Biochemist: The starting design is a 76-residue minibinder against a DUF732 domain-containing protein from Amycolatopsis.

Target: MRTRKTTAVLALALVLAGCGTEAGPTPKGGQVATDPAALATKLRVYSTDTCFTAPEQQTPKGCQKYVTELGGSLGMIREQASAKHPELNTLAGSLDKAIGAYRGAHCDTVAEPGNPCSPALRDIATSLRDIKQVVDTQVAPS

Starting design: SELEEFERFLRKNGFSPQDRRILRRALERLGFDEDGNFDFDPDKLIGPDYDPDPPMSREDALLRRLWDILDEEQQQ

In silico complex, binder last:
């Protein structure tokens, strides 16, 4: 009987090489989110920001870094949403939309609270609160 | 050692082995490697003008900065 070991090894190597090399130039932050505790910790840290605790009282441009950081978290949130926590997809969509409203109004240049930037920051904070509640109670409960 | 403490801190906060590797390389580029030895100084990472409002624990400020670095590196 001929052994098929060499052929099977080569086929596996070709498959791995092809799939791995086509991962492309935009690796997702999802590699970070395979541990749910990492997402919970990240959201906890961002929820200490005054842009979260008092969004409508902030100068909108002062929240640019906070908004950018939350935008960087969308990949982790959506990865945890997958088949296990589908409600996070809706909430991530709400966060993404609210961030889009902040950016589309150029709120990073706005010095005074008011429309549309203060409502955009409130919507971001509301989305973060709701995401954090799902993550802390269902995704990474202590 | 400083490296062991740094790695323990990252594991405690849920950073994956890949993320820890990315962060170490990024920190070395930022000057946290002296003569081939990892020289982690949180005060360098947070910055000399750090004065958050409201005040934030030093640990949370460090975590926030590390997440920023990691997210920036992974966008490339």
């Amino acid at each position: 009987m001929r052994t098929r070991k060499t052929t099977a090894v080569l086929a596996l190597a070709l498959v791995l090489a092809g799939c791995g090399t086509e991962a492309g130039p935009t690796p997702k932050g999802g590699q970070v989110a395979t541990d749910p505790a990492a997402l919970a910790t990240k959201l906890r840290v961002y929820s200490t920001d005054t842009c979260f605790t008092a969004p409508e009282q902030q100068t909108p441009k002062g929240c640019q870094k906070y908004v950018t950081e939350l935008g960087g978290s969308l990949g982790m949130i959506r990865e945890q949403a997958s088949a296990k926590h589908p409600e996070l997809n809706t909430l991530a969509g709400s966060l993404d939309k609210a961030i889009g409203a902040y950016r589309g109004a150029h709120c990073d240049t706005v010095a005074e609270p008011g429309n549309p930037c203060s409502p955009a920051l409130r919507d971001i904070a509301t989305s973060l609160r709701d995401i954090k509640q799902v993550v802390d109670t269902q995704v990474a409960p202590s | 050692s400083e490296l062991e403490e740094f790695e323990r801190f990252l594991r405690k906060n849920g950073f994956s082995p890949q993320d820890r590797r990315i962060l170490r390389r990024a920190l070395e580029r930022l000057g946290f490697d002296e003569d081939g030895n990892f020289d982690f100084d949180p005060d360098k990472l947070i910055g000399p003008d750090y004065d958050p409002d409201p005040p934030m624990s030093r640990e949370d400020a460090l975590l926030r900065r590390l997440w920023d670095i990691l997210d920036e590196e992974q966008q490339q």

How does it sit?

Structural biologist: Every structure and outcome here is predicted rather than measured. The binder leans on helix 3. Its Arg64 lies against target Val45 and Tyr46 and forms salt bridges with Asp49 and Glu69. Binder Asp60, Asp68 and Asp71 pair with target Arg44, Lys65 and Lys42, respectively. Binder Leu63 covers target Val45, Trp67 meets target Ala38, Lys42 and Met76, and Pro54, in a loop, rests on target Thr50. This design is the parent until a candidate improves on it.

Biochemist: What does L63V/R64Y/D68K do?

Structural biologist: It gives a predicted loss, with no reliable pose. In helix 3, valine shortens the side chain covering target Val45, tyrosine cannot keep Arg64's salt bridges, and Lys68 would face a like charge in target Lys65. Any of these could contribute.

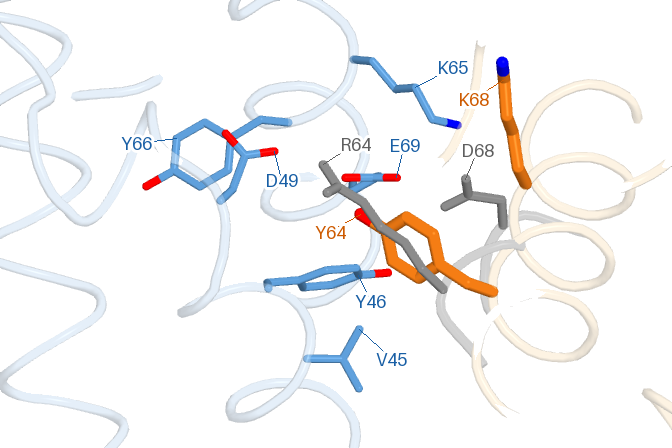
R64Y/D68K on the parent's pose near target Asp49, Lys65 and Glu69, with old side chains gray, new ones orange and target residues blue. Dashes in these pictures mark polar contacts in a single prediction; only those that persist from model to model count as bonds in the text.

Biochemist: And K12E/Q18R/W67F?

Structural biologist: That is computed to be unfavorable, and its placement is uncertain. Binder Lys12 and Gln18, in helices 1 and 2, have no consistent target partners. Phenylalanine offers less surface than Trp67 to target Ala38, Lys42 and Met76, but the charge changes could matter too.

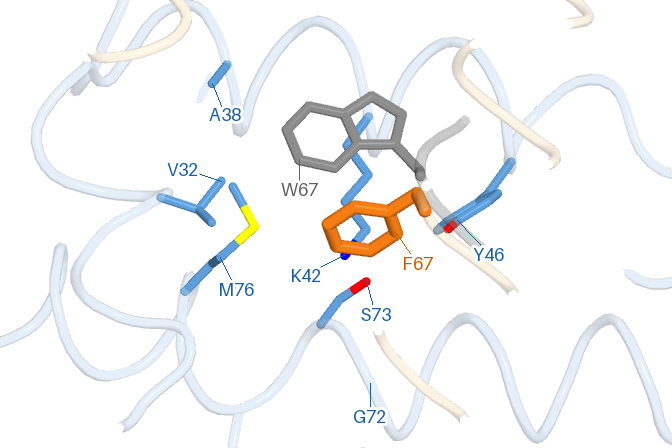
W67F on the parent's pose near target Ala38, Lys42 and Met76.

Biochemist: How about M56E/L63M/Q74S?

Structural biologist: A predicted loss, without a clear docking position. The binder's loop residue Met56 only grazes target Thr48, and Gln74, late in helix 3, brushes target Pro27, Gly29 and Val32. Flexible methionine may cover target Val45 less neatly than leucine.

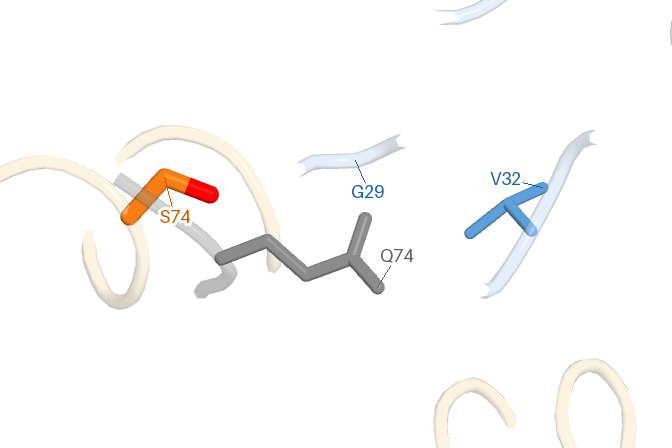
Q74S on the parent's pose beside target Gly29 and Val32.

Biochemist: What happens with G14Y/D68E/Q74S?

Structural biologist: It is computed to be unfavorable, with no dependable pose. Tyrosine may strain or crowd the loop where binder Gly14 skims target Asp35 and Ala38. Binder Glu68 keeps its charge, but its extra length could disturb the pairing with target Lys65.

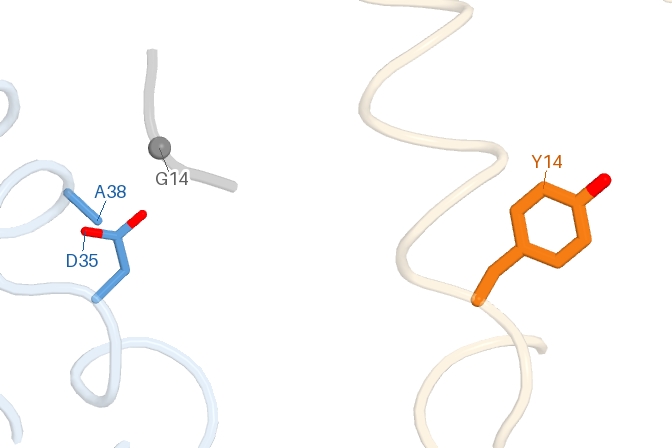
G14Y on the parent's pose beside target Asp35 and Ala38.

Biochemist: And D19E/R64M/L70I?

Structural biologist: Another predicted loss, leaving the placement unresolved. Methionine keeps a long nonpolar chain but lacks the charge that pairs with target Asp49 and Glu69, a plausible cause. Binder Asp19, in helix 2, only brushes target Val32, and binder Leu70 has no regular contact.

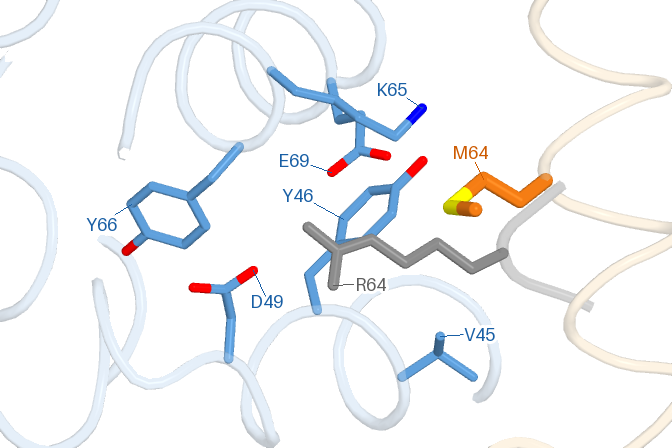
R64M on the parent's pose near target Tyr46, Asp49 and Glu69.

Biochemist: How does M56K/D60S/D71S fare?

Structural biologist: The combination is computed to be unfavorable, and no convincing pose emerges. Short, neutral serines cannot reproduce the salt bridges to target Arg44 and Lys42. Losing those acids while adding a loop lysine probably suits this basic stretch poorly.

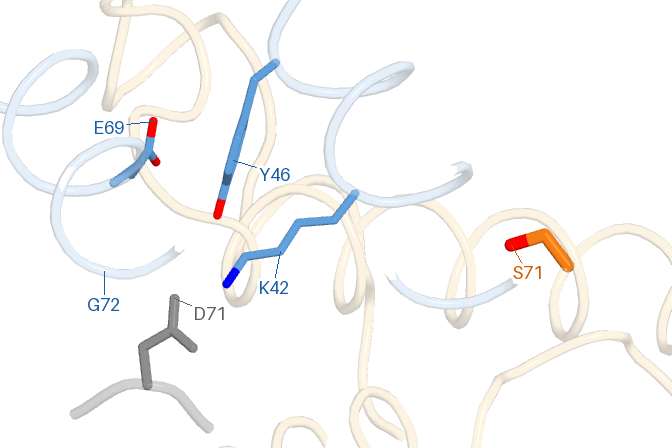
D71S on the parent's pose near target Lys42 and Tyr46.

Biochemist: What about N13H/R64Q/Q76L?

Structural biologist: It brings a predicted loss and an uncertain pose. Binder Asn13 lightly meets the target helix around Thr41, and the binder's terminal Gln76 grazes target Pro25. The likelier cost is Arg64, since glutamine can hydrogen-bond but cannot balance the target's acids.

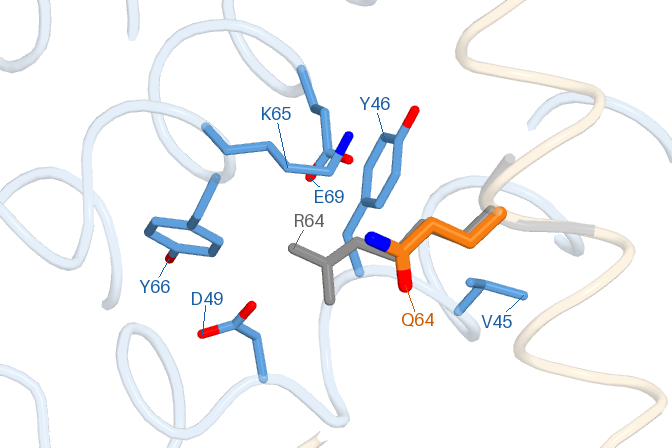
R64Q on the parent's pose near target Asp49 and Glu69.

Biochemist: And R64F/L70W/D71Y?

Structural biologist: These are computed to be unfavorable together, with no trustworthy placement. The aromatic rings add bulk to helix 3 while removing the charges that pair with target Asp49, Glu69 and Lys42. Extra nonpolar surface apparently does not compensate.

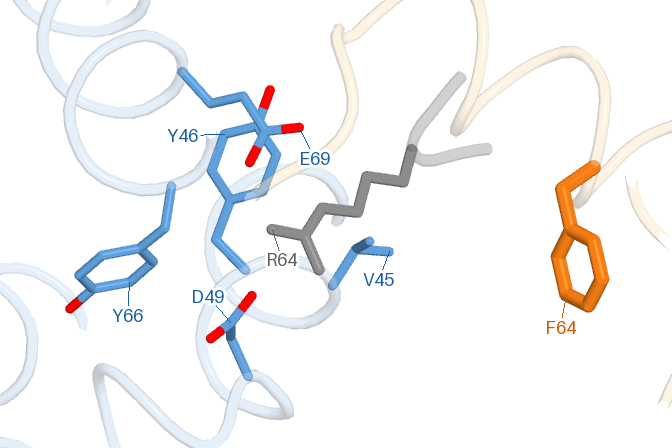
R64F on the parent's pose near target Val45, Tyr46 and Asp49.

Biochemist: What comes of G14L/Q18R/Q74E?

Structural biologist: A predicted loss, again without a settled pose. These binder positions touch the target faintly at most, so contacts do not explain it. Both replacements of Gly14 accompany losses, perhaps because the loop needs glycine's backbone freedom.

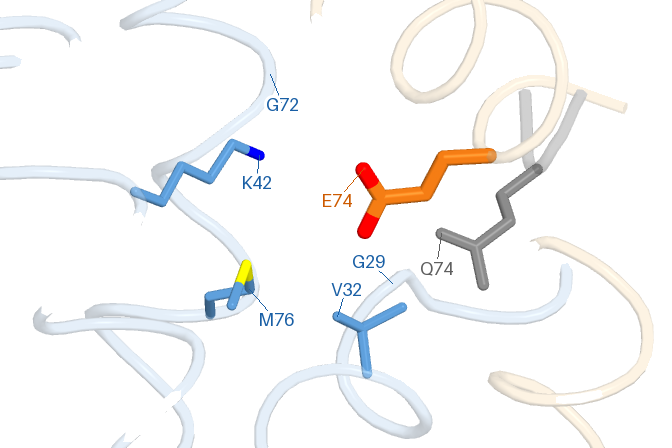
Q74E on the parent's pose near target Gly29, Val32 and Lys42.

Biochemist: How about D19E/D60P/D71G?

Structural biologist: The prediction is essentially unchanged, so the parent stays. In a shifted pose, the longer Glu19 packs against and hydrogen-bonds to target Thr41 and forms a salt bridge with Arg44. Binder Pro60 trades its Arg44 pairing for packing against target Thr48, and binder Gly71 loses target Lys42. Binder Phe9 and Asn13 also reach Thr48, and Trp67 reaches Thr41. The new contacts seem to offset the lost ones.

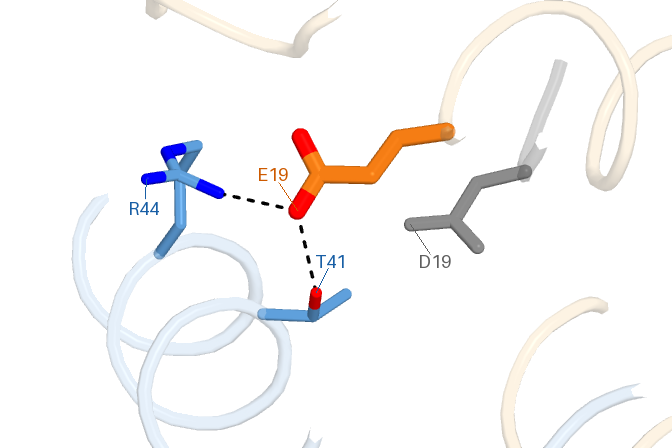
D19E beside target Thr41 and Arg44, with the parent overlaid on the new pose.

Biochemist: And Q18L/D19Y/D71T?

Structural biologist: That candidate is computed to be unfavorable and cannot be placed reliably. Threonine gives up the salt bridge to target Lys42, and binder Tyr19, unlike glutamate, offers no substitute charge for target Arg44. A more hydrophobic helix 2 seems insufficient in return.

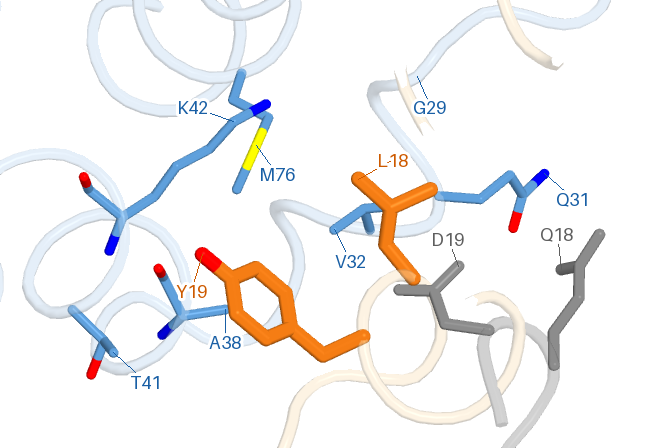
Q18L/D19Y on the parent's pose near target Gln31, Val32 and Thr41.

Biochemist: What does Q18K/F32L/D49P do?

Structural biologist: The result is a predicted loss with an unclear pose. Neither binder Gln18 nor its loop residues Phe32 and Asp49 engage the target steadily, so contacts give no explanation. The loop mutations might alter the binder's own shape.

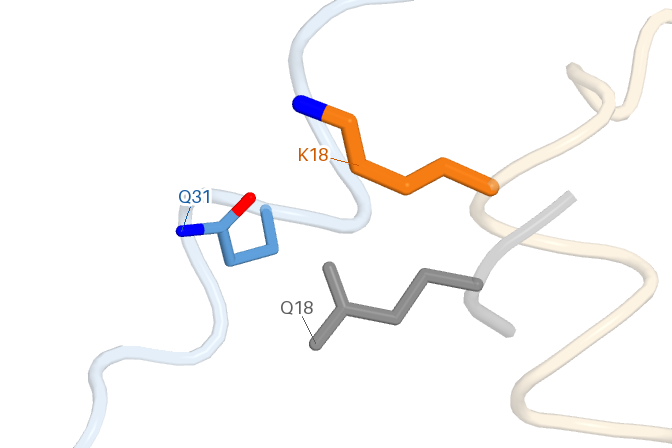
Q18K on the parent's pose beside target Gln31.

Biochemist: And R25K/D33F/Q74D?

Structural biologist: Also a predicted loss, with no firm placement. Binder Arg25, in helix 2, and Asp33, in a loop, lack lasting target contacts, and Gln74 is peripheral. Aspartate is a poorer helix former than glutamine, but the cause remains open.

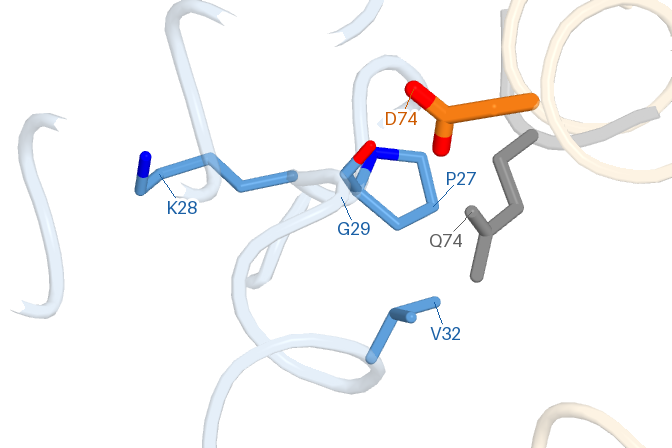
Q74D on the parent's pose near target Pro27, Gly29 and Val32.

Biochemist: How does N13Y/Q18N/L63S fare?

Structural biologist: It is computed to be unfavorable, and the docking is uncertain. Small, polar serine cannot cover target Val45 as leucine does, while tyrosine might crowd the spot where binder Asn13 skims target Thr41 and Arg44.

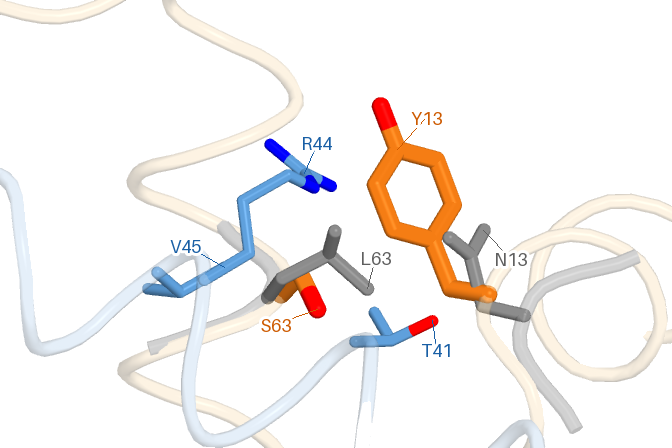
N13Y/L63S on the parent's pose near target Thr41, Arg44 and Val45.

Biochemist: What about W67F/Q74A/Q75A?

Structural biologist: A large predicted gain, and this becomes the parent. Binder Phe67 keeps tryptophan's packing against target Lys42 but lets go of Ala38 and Met76. The pose shifts, bringing binder Phe15 onto target Ala38 and Thr41, and binder Ser16 into a backbone hydrogen bond with target Asp35. Binder Ala74 stays peripheral, and position 75 still has no steady partner.

The smaller ring may let the Phe15 loop settle in, while the alanines may steady helix 3. W67F also appears in an earlier losing candidate, so the credit belongs to the combination.

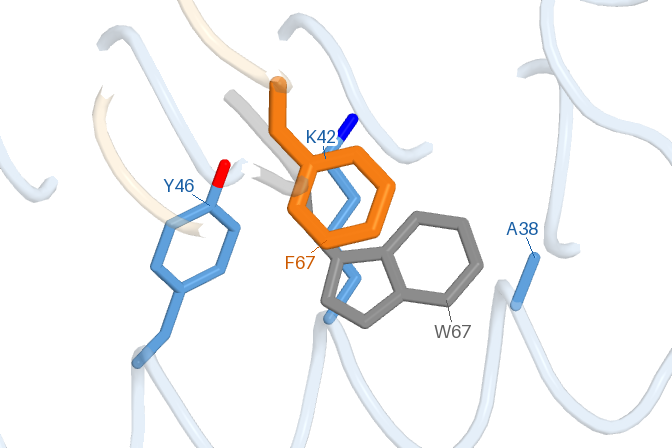
W67F near target Ala38, Lys42 and Tyr46, with the earlier binder overlaid on the new pose.

Biochemist: And D19N/Y50F/E72Q?

Structural biologist: Against the new parent, it is computed to be strongly unfavorable, with no reliable pose. Binder Asp19 lies against target Ala33 and Asp35, hydrogen-bonding to the latter's backbone despite their like charges. Asparagine should ease that repulsion but may accept the bond less well. Binder Tyr50 only grazes target Asp49, and binder Glu72 has no regular partner, so contacts hardly explain so large a loss.

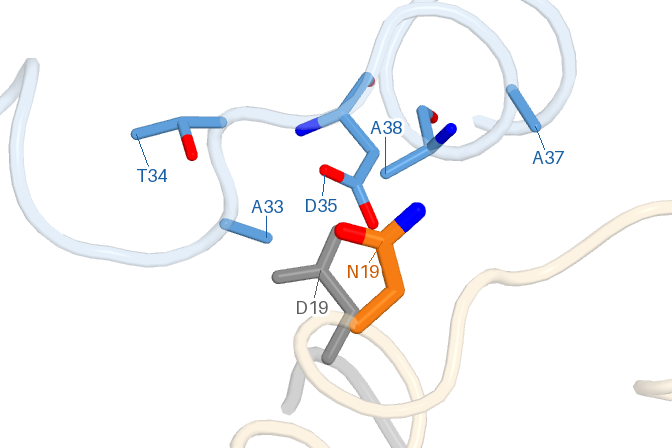
D19N on the parent's pose near target Ala33, Thr34 and Asp35.

Biochemist: What happens with D35N/F67W/A74Q?

Structural biologist: A large predicted loss, with the binder docking differently. Trp67 leaves target Lys42 for Val45, Tyr46, Asp49, Lys65, Tyr66 and Glu69, overlapping the patch binder Arg64 normally uses. Binder Gln74 now hydrogen-bonds to target Lys42 and meets Met76, while the binder's loop position 35 remains unengaged. Undoing W67F/Q74A supports their joint value, though D35N prevents a clean test. More contacts at the mutated positions need not mean a better design.

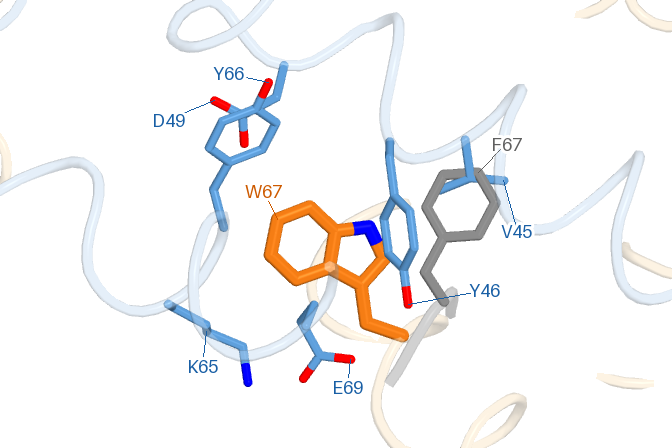
F67W near target Tyr46, Tyr66 and Glu69, with the parent overlaid on the new pose.

Biochemist: How about D19S/P52A/E73A?

Structural biologist: It is computed to be favorable and is carried forward. Binder Ser19 packs against and hydrogen-bonds to target Asp35 without aspartate's repulsion. Neutrality alone seems insufficient, given the asparagine candidate, so size may matter too. As the pose shifts, binder Ala52 rests on target Thr48, which proline only brushes, and binder Asp51 gains backbone hydrogen bonding with target Thr50. Removing proline may free that loop. Binder Ala73 just reaches target Pro27, where glutamate has no steady contact. No mutation's share is isolated.

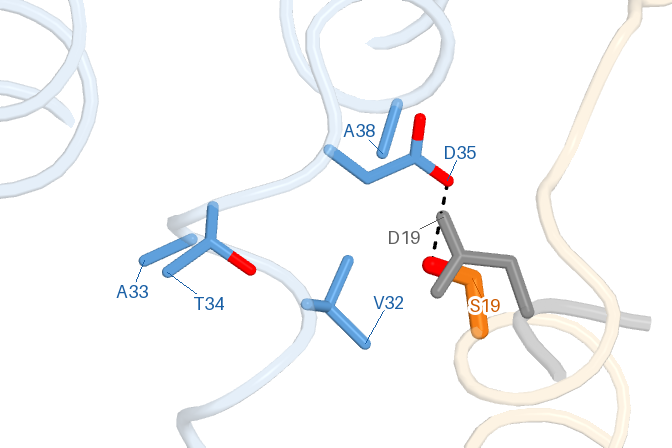
D19S near target Ala33, Asp35 and Ala38.

Biochemist: Which design is best overall?

Structural biologist: That one, carrying D19S/P52A/W67F/E73A/Q74A/Q75A. It is a large predicted gain over the start, with a confidently modelled interface.

Final design: SELEEFERFLRKNGFSPQSRRILRRALERLGFDEDGNFDFDPDKLIGPDYDADPPMSREDALLRRLFDILDEAAAQ

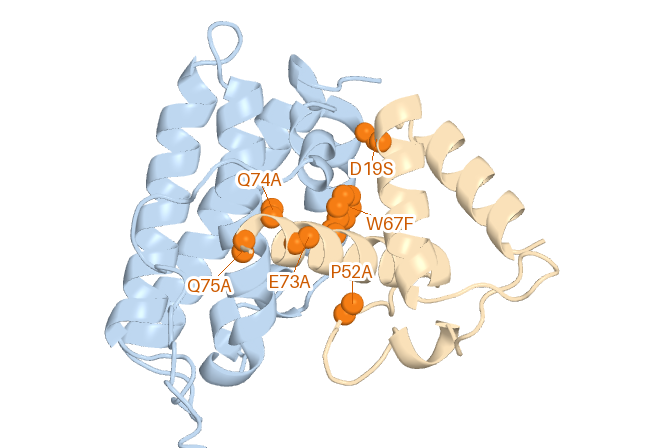
The whole final complex, with the target pale blue, the binder pale orange and side chains that differ from the start as orange spheres.

Biochemist: So what does this target want from a binder?

Structural biologist: The predictions favor a helix with matching charges: arginine at binder position 64, lying across target Val45 and Tyr46 and pairing with Asp49 and Glu69, and aspartates at 60, 68 and 71 facing target Arg44, Lys65 and Lys42. They favor phenylalanine at 67 against Lys42, in company with alanines at 73 to 75.

Around that helix, they favor an aromatic Phe15 on target Ala38 and Thr41, small hydrogen-bonding Ser16 and Ser19 at target Asp35, and nonpolar Ile22 on target Gln31 and Val32. In the binder's loop, Asp49 and Tyr50 rest on target Lys65, Asp51 hydrogen-bonds to target Thr50, and a small Ala52 meets target Thr48.

They disfavor neutralizing binder Arg64, removing the interface aspartates of helix 3 without compensating contacts, replacing Gly14 or Leu63, and restoring Trp67 with Gln74. Because the mutations come in groups, each single-position preference remains an inference.